# Tuning a minibinder against a bacterial cytokinin riboside 5'-monophosphate phosphoribohydrolase

How does a small helical protein grip a surface where greasy side chains, charges and exposed backbone lie side by side? Nonpolar groups gain from being buried, while polar groups need a new partner for the water they give up. The site on this bacterial cytokinin riboside 5'-monophosphate phosphoribohydrolase posed that problem across a helix, neighboring strands and their loops. All structures and binding changes described here came from a computational model, and none was measured.

Target sequence: MSKIQNFDNLQTLTEDQFNLLKVIQTEYKMGMLALNSLGAHTLTVYGGSMVQKTDLAYHNVLKISELLSKKGWGIASGGGPGIMTAALDGAKKGGSKAIAFCIDIPGESPAPNRDVSLVFTQFSVRKYILRQSDAFVFAPGGLGTLDELMELLTLIKTNKYPQKPLFLLDSKFWSGYMKWFEEILLNERKVVAQDFLKLFILIDKPEDIIKHIYGNQNKITG

Starting binder, 63 residues: MRKEVVRTMIKIAAAVLEDFTDNEEVKEEFMKFVEKMLNDHGGSIPPAELVQIIQEMIRKAEQ

Here is the predicted structure of the unmutated complex.
């Protein structure tokens, strides 16, 4: 049966729909293979594109990435500026592989000759690939960082994704979210459980990530 | 590091190409294009554009 003969049939895709599915499949496969190429363990770093190099969070992300990179971890990040660049710079300093998982919008292009990159058209695919790592750091950021954090926490809470080490870097930055979470979501509205606070680990010192990952033999083994 | 990165991306493109065609002439043409693109552009791959190119090469080979 030709596609034209089934045009009005709910079982037949249009050419545009078929091509979109091919793009989505290819983006998933290339993303998964790229993430696999980073080695046995990967860290994904999320954080704000507007965080300056003079910010303590920038320096701490760079150091976290360097420390795990020296332990053989691959580093994944978005390709934008700020925290995402700090993560990739830390990987370079530590000597491991890193990949930028970019989206085709202004401000997400990697610098030439610097980072391996994939450029996605689908936000949903990019978000999926970035959350397939073995551990996660959420540095200070804006709405995009919060979107990625909320999605990952929701997937873990609903058992759609396994619990993995999830770090919130910079307790001062996250204090407002934690206060709102406890006062409104947990106590006033009662829309989250008390054990929700166990889904992540607040850190301020880069070396504490090593302590948490390697100080417990059954969380991640290398 | 840059040359290792480019080699990695070439291998990934080759693995994806297997999902589209068994035609060895199309595969060879596409891999030449990928290698040139990566050597000229420093390791950035836009998968959606690669899909368009693969599909056009297949379409031309079938006509």
């Amino acid at each position: 049966m030709s596609k034209i003969q089934n045009f009005d049939n709910l079982q037949t895709l249009t050419e545009d729909q078929f091509n979109l599915l091919k793009v989505i499949q290819t983006e998933y496969k290339m993303g998964m293979l790229a993430l696999n190429s980073l080695g046995a363990h990967t860290l994904t770093v999320y954080g704000g594109s507007m965080v300056q190099k003079t910010d303590l969070a920038y320096h701490n992300v760079l150091k976290i990435s360097e420390l795990l990179s020296k332990k053989g971890w691959g580093i994944a990040s978005g390709g934008g500026p700020g925290i995402m660049t700090a993560a990739l710079d830390g990987a370079k300093k530590g000597g491991s592989k890193a990949i930028a998982f970019c989206i085709d919008i202004p401000g997400e292009s990697p610098a030439p000759n610097r980072d391996v990159s994939l450029v996605f058209t689908q936000f949903s695919v990019r978000k999926y690939i970035l959350r397939q790592s073995d551990a996660f750091v959420f540095a200070p950021g804006g709405l995009g960082t919060l979107d990625e954090l909320m999605e990952l926490l929701t997937l873990i809470k609903t058992n759609k994704y396994p619990q993995k080490p999830l770090f919130l870097l910079d307790s001062k930055f996250w204090s407002g979210y934690m206060k709102w979470f406890e006062e409104i979501l947990l106590n006033e509205r009662k829309v989250v459980a008390q054990d929700f606070l166990k889904l992540f680990i607040l850190i301020d010192k880069p070396e504490d990530i090593i302590k948490h990952i390697y100080g417990n033999q059954n969380k991640i083994t290398g | 590091m840059r040359k290792e990165v480019v080699r990695t991306m070439i291998k990934i493109a080759a693995a994806v190409l297997e999902d589209f065609t068994d035609n060895e002439e199309v595969k060879e043409e596409f891999m030449k294009f990928v290698e040139k693109m990566l050597n000229d552009h420093g390791g950035s791959i836009p998968p959606a554009e690669l899909v368009q190119i693969i599909q056009e090469m297949i379409r031309k080979a079938e006509q």

The binder met the site with helix 1, helix 3 and the loop leading into helix 3. Every substitution was made in the binder, each time on the best design so far.

## Design 1: M9F + D19T + G43S

In helix 1, M9 lay against target V116 and L118, and D19 formed a salt bridge with target K29. Loop residue G43 hydrogen-bonded to target S117, backbone to backbone.

The combination was a poorer predicted binder than the start, with no reliable bound structure. A bulkier ring, a lost charge pair or a less flexible loop could each have been responsible.

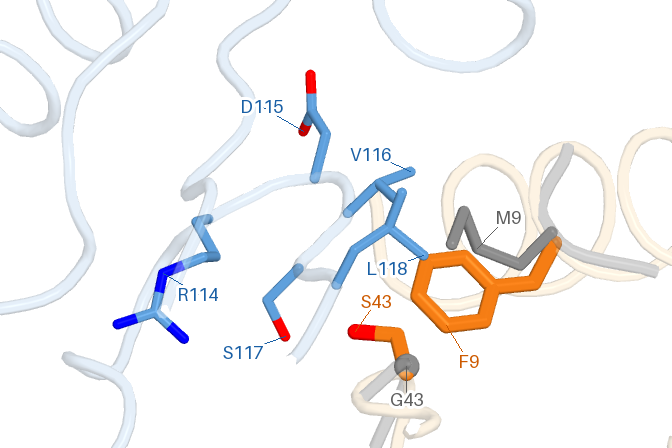
M9F and G43S near target V116, S117 and L118, with old side chains in gray, new ones in orange and target residues in blue. The close-ups each come from a single predicted structure, whose polar contacts are dashed; a bond that most other predictions lack is treated as absent in the text.

## Design 2: V16A

V16, in helix 1, rested on target T26, K29 and M30. With alanine there, predicted binding was essentially unchanged.

A16 still reached K29 and M30, and binder L17 took over the contact with T26, which may have compensated. Binder E4 and A15 lost their polar links to target K97 and K29. Valine was kept.

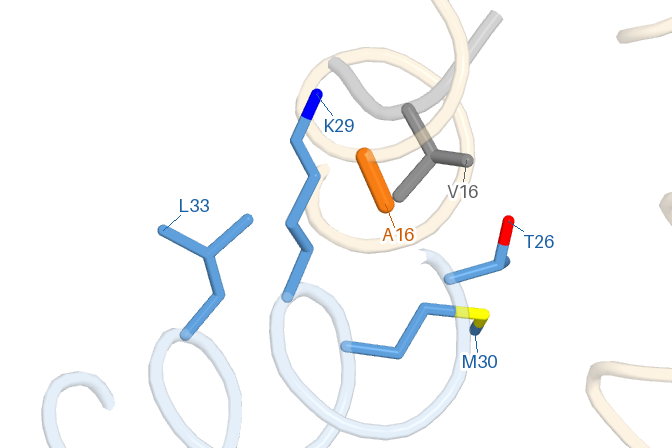
V16A beside target T26, K29, M30 and L33.

## Design 3: D19W

D19 lay along the side chain of target K29 and paired with its charge. Tryptophan was predicted to bind far worse.

The model could not place this binder with confidence. Losing the salt bridge was a plausible cause, though the large indole may also have been hard to accommodate.

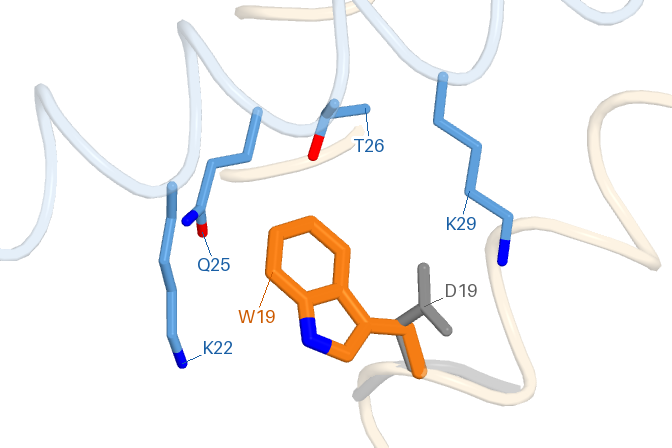
D19W with target K22, Q25, T26 and K29.

## Design 4: S44A

Loop residue S44 made a hydrogen bond to target S117. Alanine left predicted binding about where it was, and serine stayed.

A44 only grazed target P110, S117 and V119, while binder M1 settled against target S96 and K97. The hydroxyl seemed dispensable, perhaps because water could replace it.

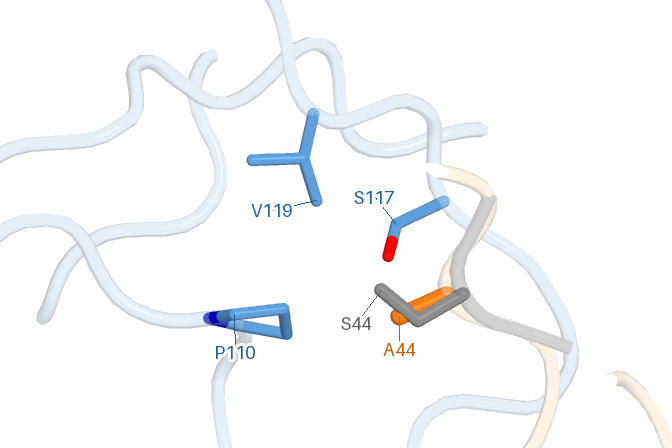
S44A near target P110, S117 and V119.

## Design 5: P47Y

P47 began helix 3, nestled against target E27 and M30. Tyrosine was computed to be strongly unfavorable.

No dependable complex emerged. Proline is compact and suits the first turn of a helix, so the substitution may have both crowded the target and loosened the binder.

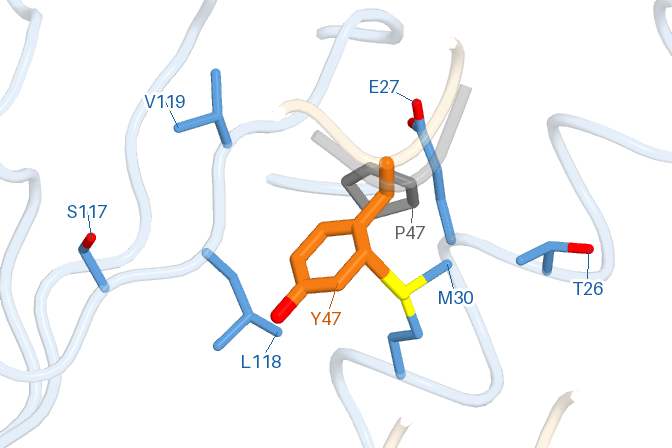
P47Y among target T26, E27, M30, L118 and V119.

## Design 6: V5M

V5, early in helix 1, touched target V116. Methionine made the design a better predicted binder, and it became the best design so far.

M5 kept V116 and extended to target K97 and I99, while binder M1 also met K97. The longer, flexible chain probably covered nonpolar surface that valine could not reach.

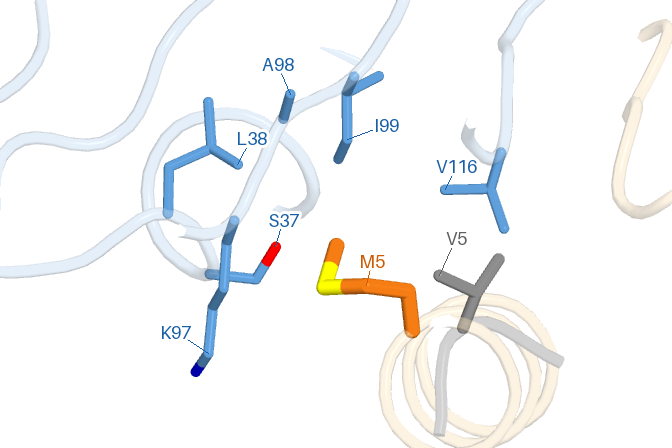
V5M with target L38, K97, I99 and V116.

## Design 7: I45T + P47L + L50D

Loop residue I45 leaned on target M30 and L118, and its backbone hydrogen-bonded to target S117 and V119. In helix 3, P47 touched target E27 and M30, and L50 also touched M30.

Predicted binding was sharply reduced, and the binding mode was uncertain. Placing polar groups around M30 likely spoiled a hydrophobic cluster, although the loss of proline could have sufficed.

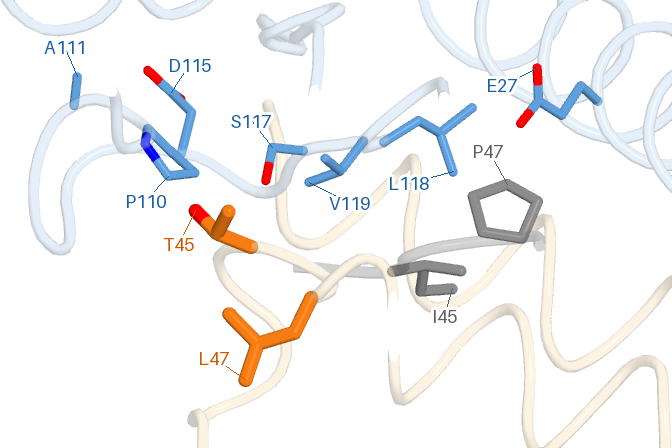
P47L and I45T, overlaid on the earlier design's pose, near target E27, S117, L118 and V119.

## Design 8: I12L + P46Y + V51H

I12, in helix 1, sat on target M30, L33 and A34. Loop residue P46 brushed target V119, and V51 in helix 3 covered target V23 and T26. Together, the substitutions were predicted to bind worse.

L12 lost M30, Y46 lay against V119, and H51 contacted target K22 and V23 while hydrogen-bonding to T26. Binder R2 and G42 gained hydrogen bonds to target N113, but A15, V16 and A48 lost contacts along the target helix. Poorer fit there may have outweighed the gains, with no single substitution clearly to blame.

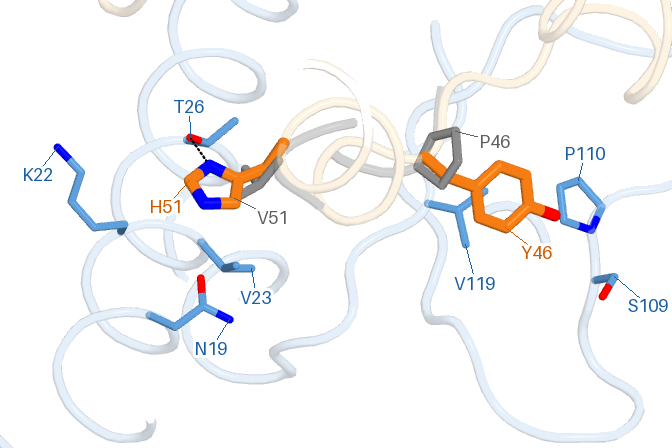
V51H and P46Y with target K22, V23, T26 and V119.

## Design 9: S44G

S44 had its hydrogen bond to target S117. Glycine in its place was expected to hurt binding.

G44 still bonded to S117 through its backbone, so the contacts did not explain the decline. Since alanine had been tolerated, extra loop flexibility was a likelier cause than the missing hydroxyl.

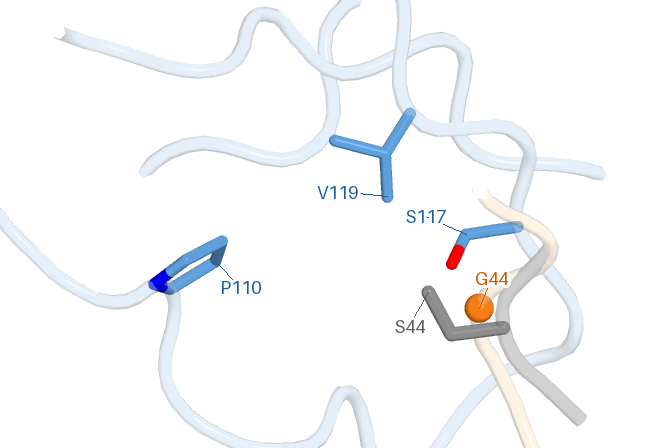
S44G beside target P110, S117 and V119.

## Design 10: E4M + V6A + M9Q

Along helix 1, E4 formed a salt bridge with target K97, V6 skimmed target V116, and M9 covered V116 and target L118. This was a much poorer predicted binder, without a trustworthy pose.

Glutamine's amide would be an awkward neighbor for valine and leucine, but the salt bridge was removed too, and the effects could not be separated.

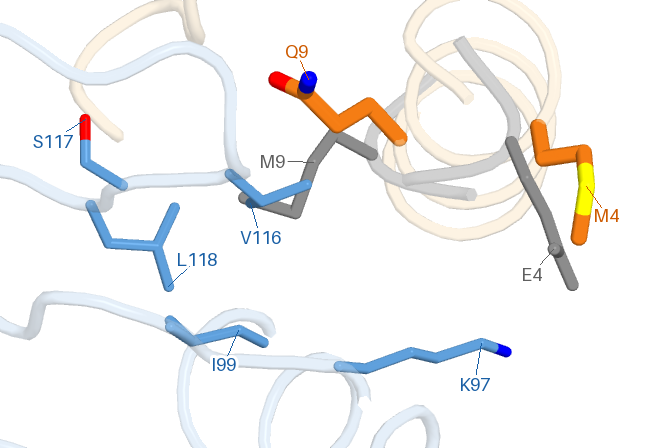
M9Q and E4M near target K97, I99, V116 and L118.

## Design 11: M9L + S44G + I45L

M9 contacted target V116 and L118, and S44 bonded to target S117. I45 rested on target M30 and L118, with backbone bonds to S117 and target V119. Predicted binding hardly moved, and the set was not carried forward.

Both leucines preserved their predecessors' contacts, while G44 only brushed S117. Binder M5 gained target L38, and A15 lost its bond to target K29. Because S44G alone had been unfavorable, the leucines may have offset it, or its cost depended on its neighbors.

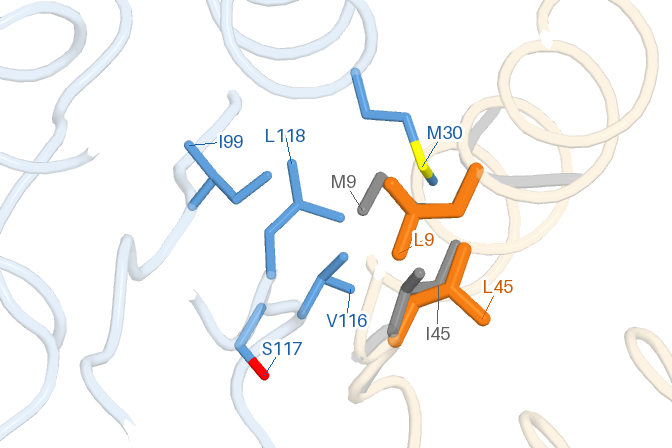
I45L and M9L against target M30, V116 and L118.

## Design 12: I12M

I12 was seated on target M30, L33 and A34. Methionine reduced predicted binding.

M12 retained L33 and A34 but lost M30, as leucine had in design 8. New contacts elsewhere, including binder F20 with target K22, did not compensate. Isoleucine's branch near the backbone apparently filled space that the other shapes left open.

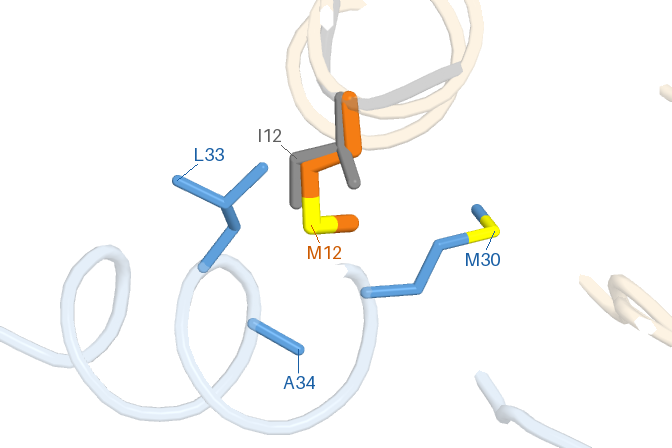
I12M with target M30, L33 and A34.

## Design 13: P47K

P47 adjoined target E27 and M30. Lysine was predicted to bind far worse, and the model found no convincing pose.

A possible charge pair with E27 evidently was not enough. Taken with the tyrosine and leucine designs, this suggested a need for proline's small size or rigidity.

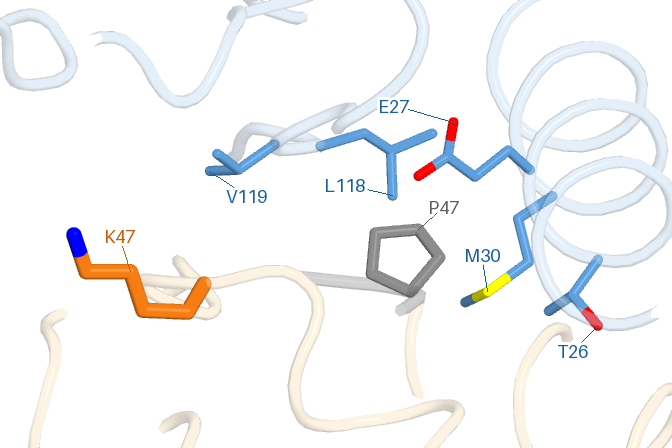
P47K, overlaid on the earlier design's pose, near target T26, E27, M30 and L118.

## Design 14: A15S

A15, in helix 1, hydrogen-bonded to target K29 through its backbone. Predicted binding was improved by serine, so A15S joined V5M in the best design so far.

S15 made the same backbone bond and nothing new. A small polar group might suit the lysine's surroundings, but the contacts offered no explanation.

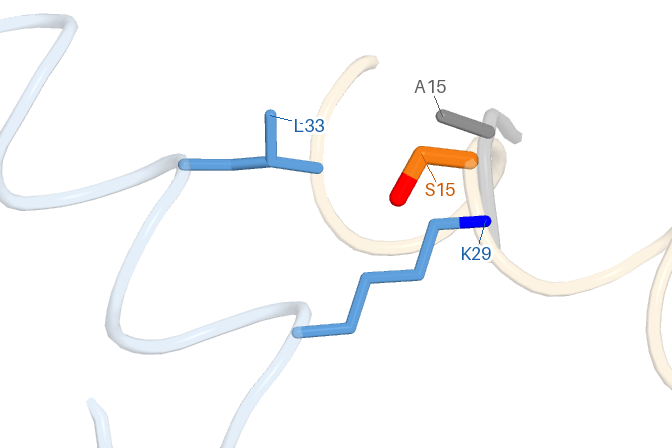
A15S next to target K29 and L33.

## Design 15: R2Y + P46S + E56Q

R2, at the start of helix 1, touched target N113 and hydrogen-bonded to the backbone of N113 and R114. P46 grazed target V119, and E56 in helix 3 had no lasting target contact. The set was computed to be favorable, and all three substitutions were carried forward.

Y2 lay along target N113, R114, D115 and V116, while S46 and Q56 stayed as peripheral as their predecessors. Binder P47 added target T26 and L118, and L50 regained target M30. Broad aromatic contact or a better seated helix 3 could account for the gain, but no substitution was tested alone.

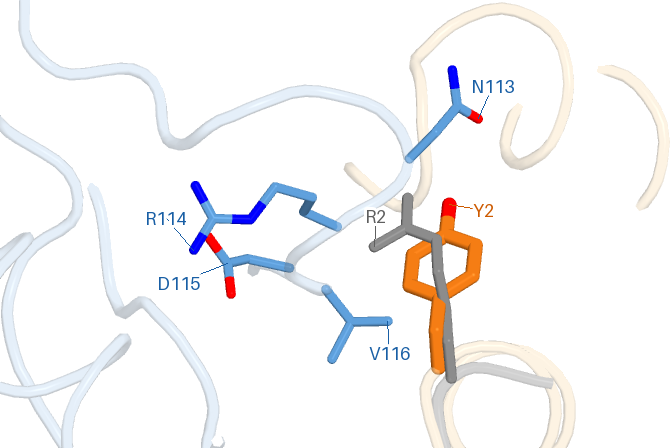
R2Y along target N113, R114, D115 and V116.

## Design 16: M9L

M9 spanned target V116 and L118. Leucine was predicted to bind about equally well, and methionine was retained.

L9 touched only V116, while binder M5 lost target I99 and P47 lost L118. As in design 11, a similarly sized aliphatic side chain seemed adequate.

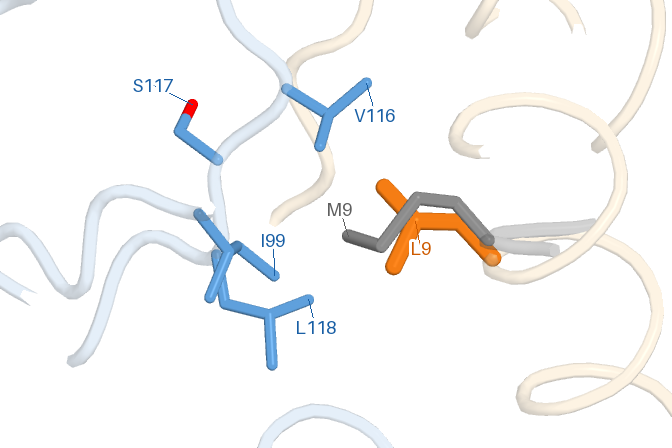
M9L with target I99, V116, S117 and L118.

## Design 17: V51D

V51 lay over target V23 and T26. Aspartate was expected to hurt binding severely.

D51 hydrogen-bonded to T26 but gave up V23, and binder V16 lost T26. That bond probably could not repay the cost of partly burying a charge. Histidine had also bonded to T26 in a design with reduced predicted binding.

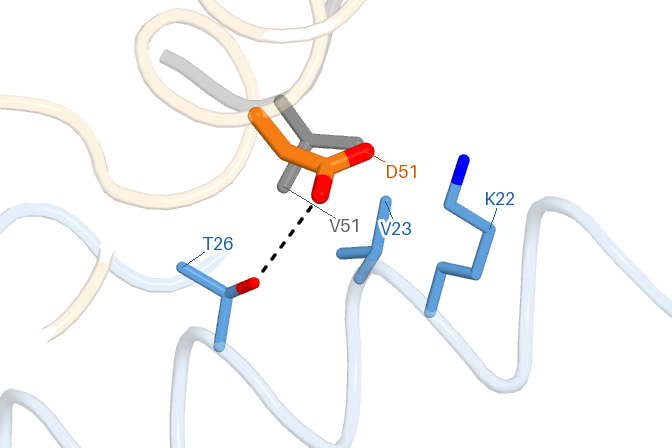
V51D beside target K22, V23 and T26.

## The best design and what the predictions favor

Design 15 was the best overall, carrying R2Y + V5M + A15S + P46S + E56Q. It was predicted to bind far better than the start, with a confidently modelled interface.

Final binder: MYKEMVRTMIKIAASVLEDFTDNEEVKEEFMKFVEKMLNDHGGSISPAELVQIIQQMIRKAEQ

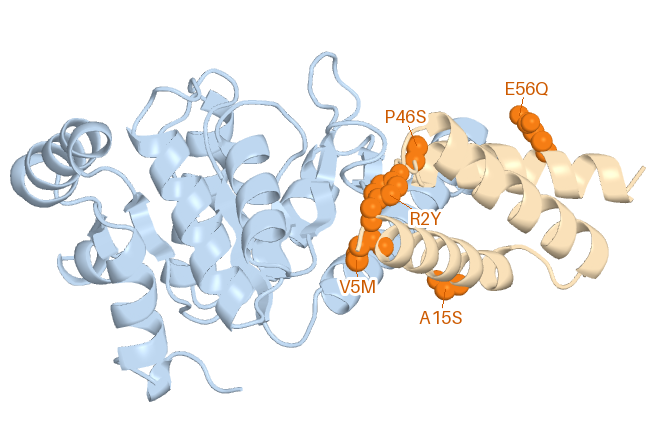
The final complex, with the target in pale blue, the binder in pale orange and side chains that differ from the start as orange spheres.

The predictions favored a close nonpolar fit around target M30, supplied by binder I12, I45, P47 and L50, with V51 covering target V23 and T26. Shape mattered at 12 and 47, where isoleucine and proline were preferred, whereas 45 accepted leucine in combination and 16 accepted alanine. Toward target I99, V116 and L118, they favored methionine at 5 and methionine or leucine at 9.

Among polar features, the predictions favored D19 paired with target K29, serine at 15, and keeping the loop's backbone bonds to target S117 and V119. Tyrosine at 2 suited the target loop, though its own contribution remained unproven. The changes to avoid were replacing P47, swapping D19 for a bulky ring, putting a negative charge at 51, and introducing glycine at 44 on its own.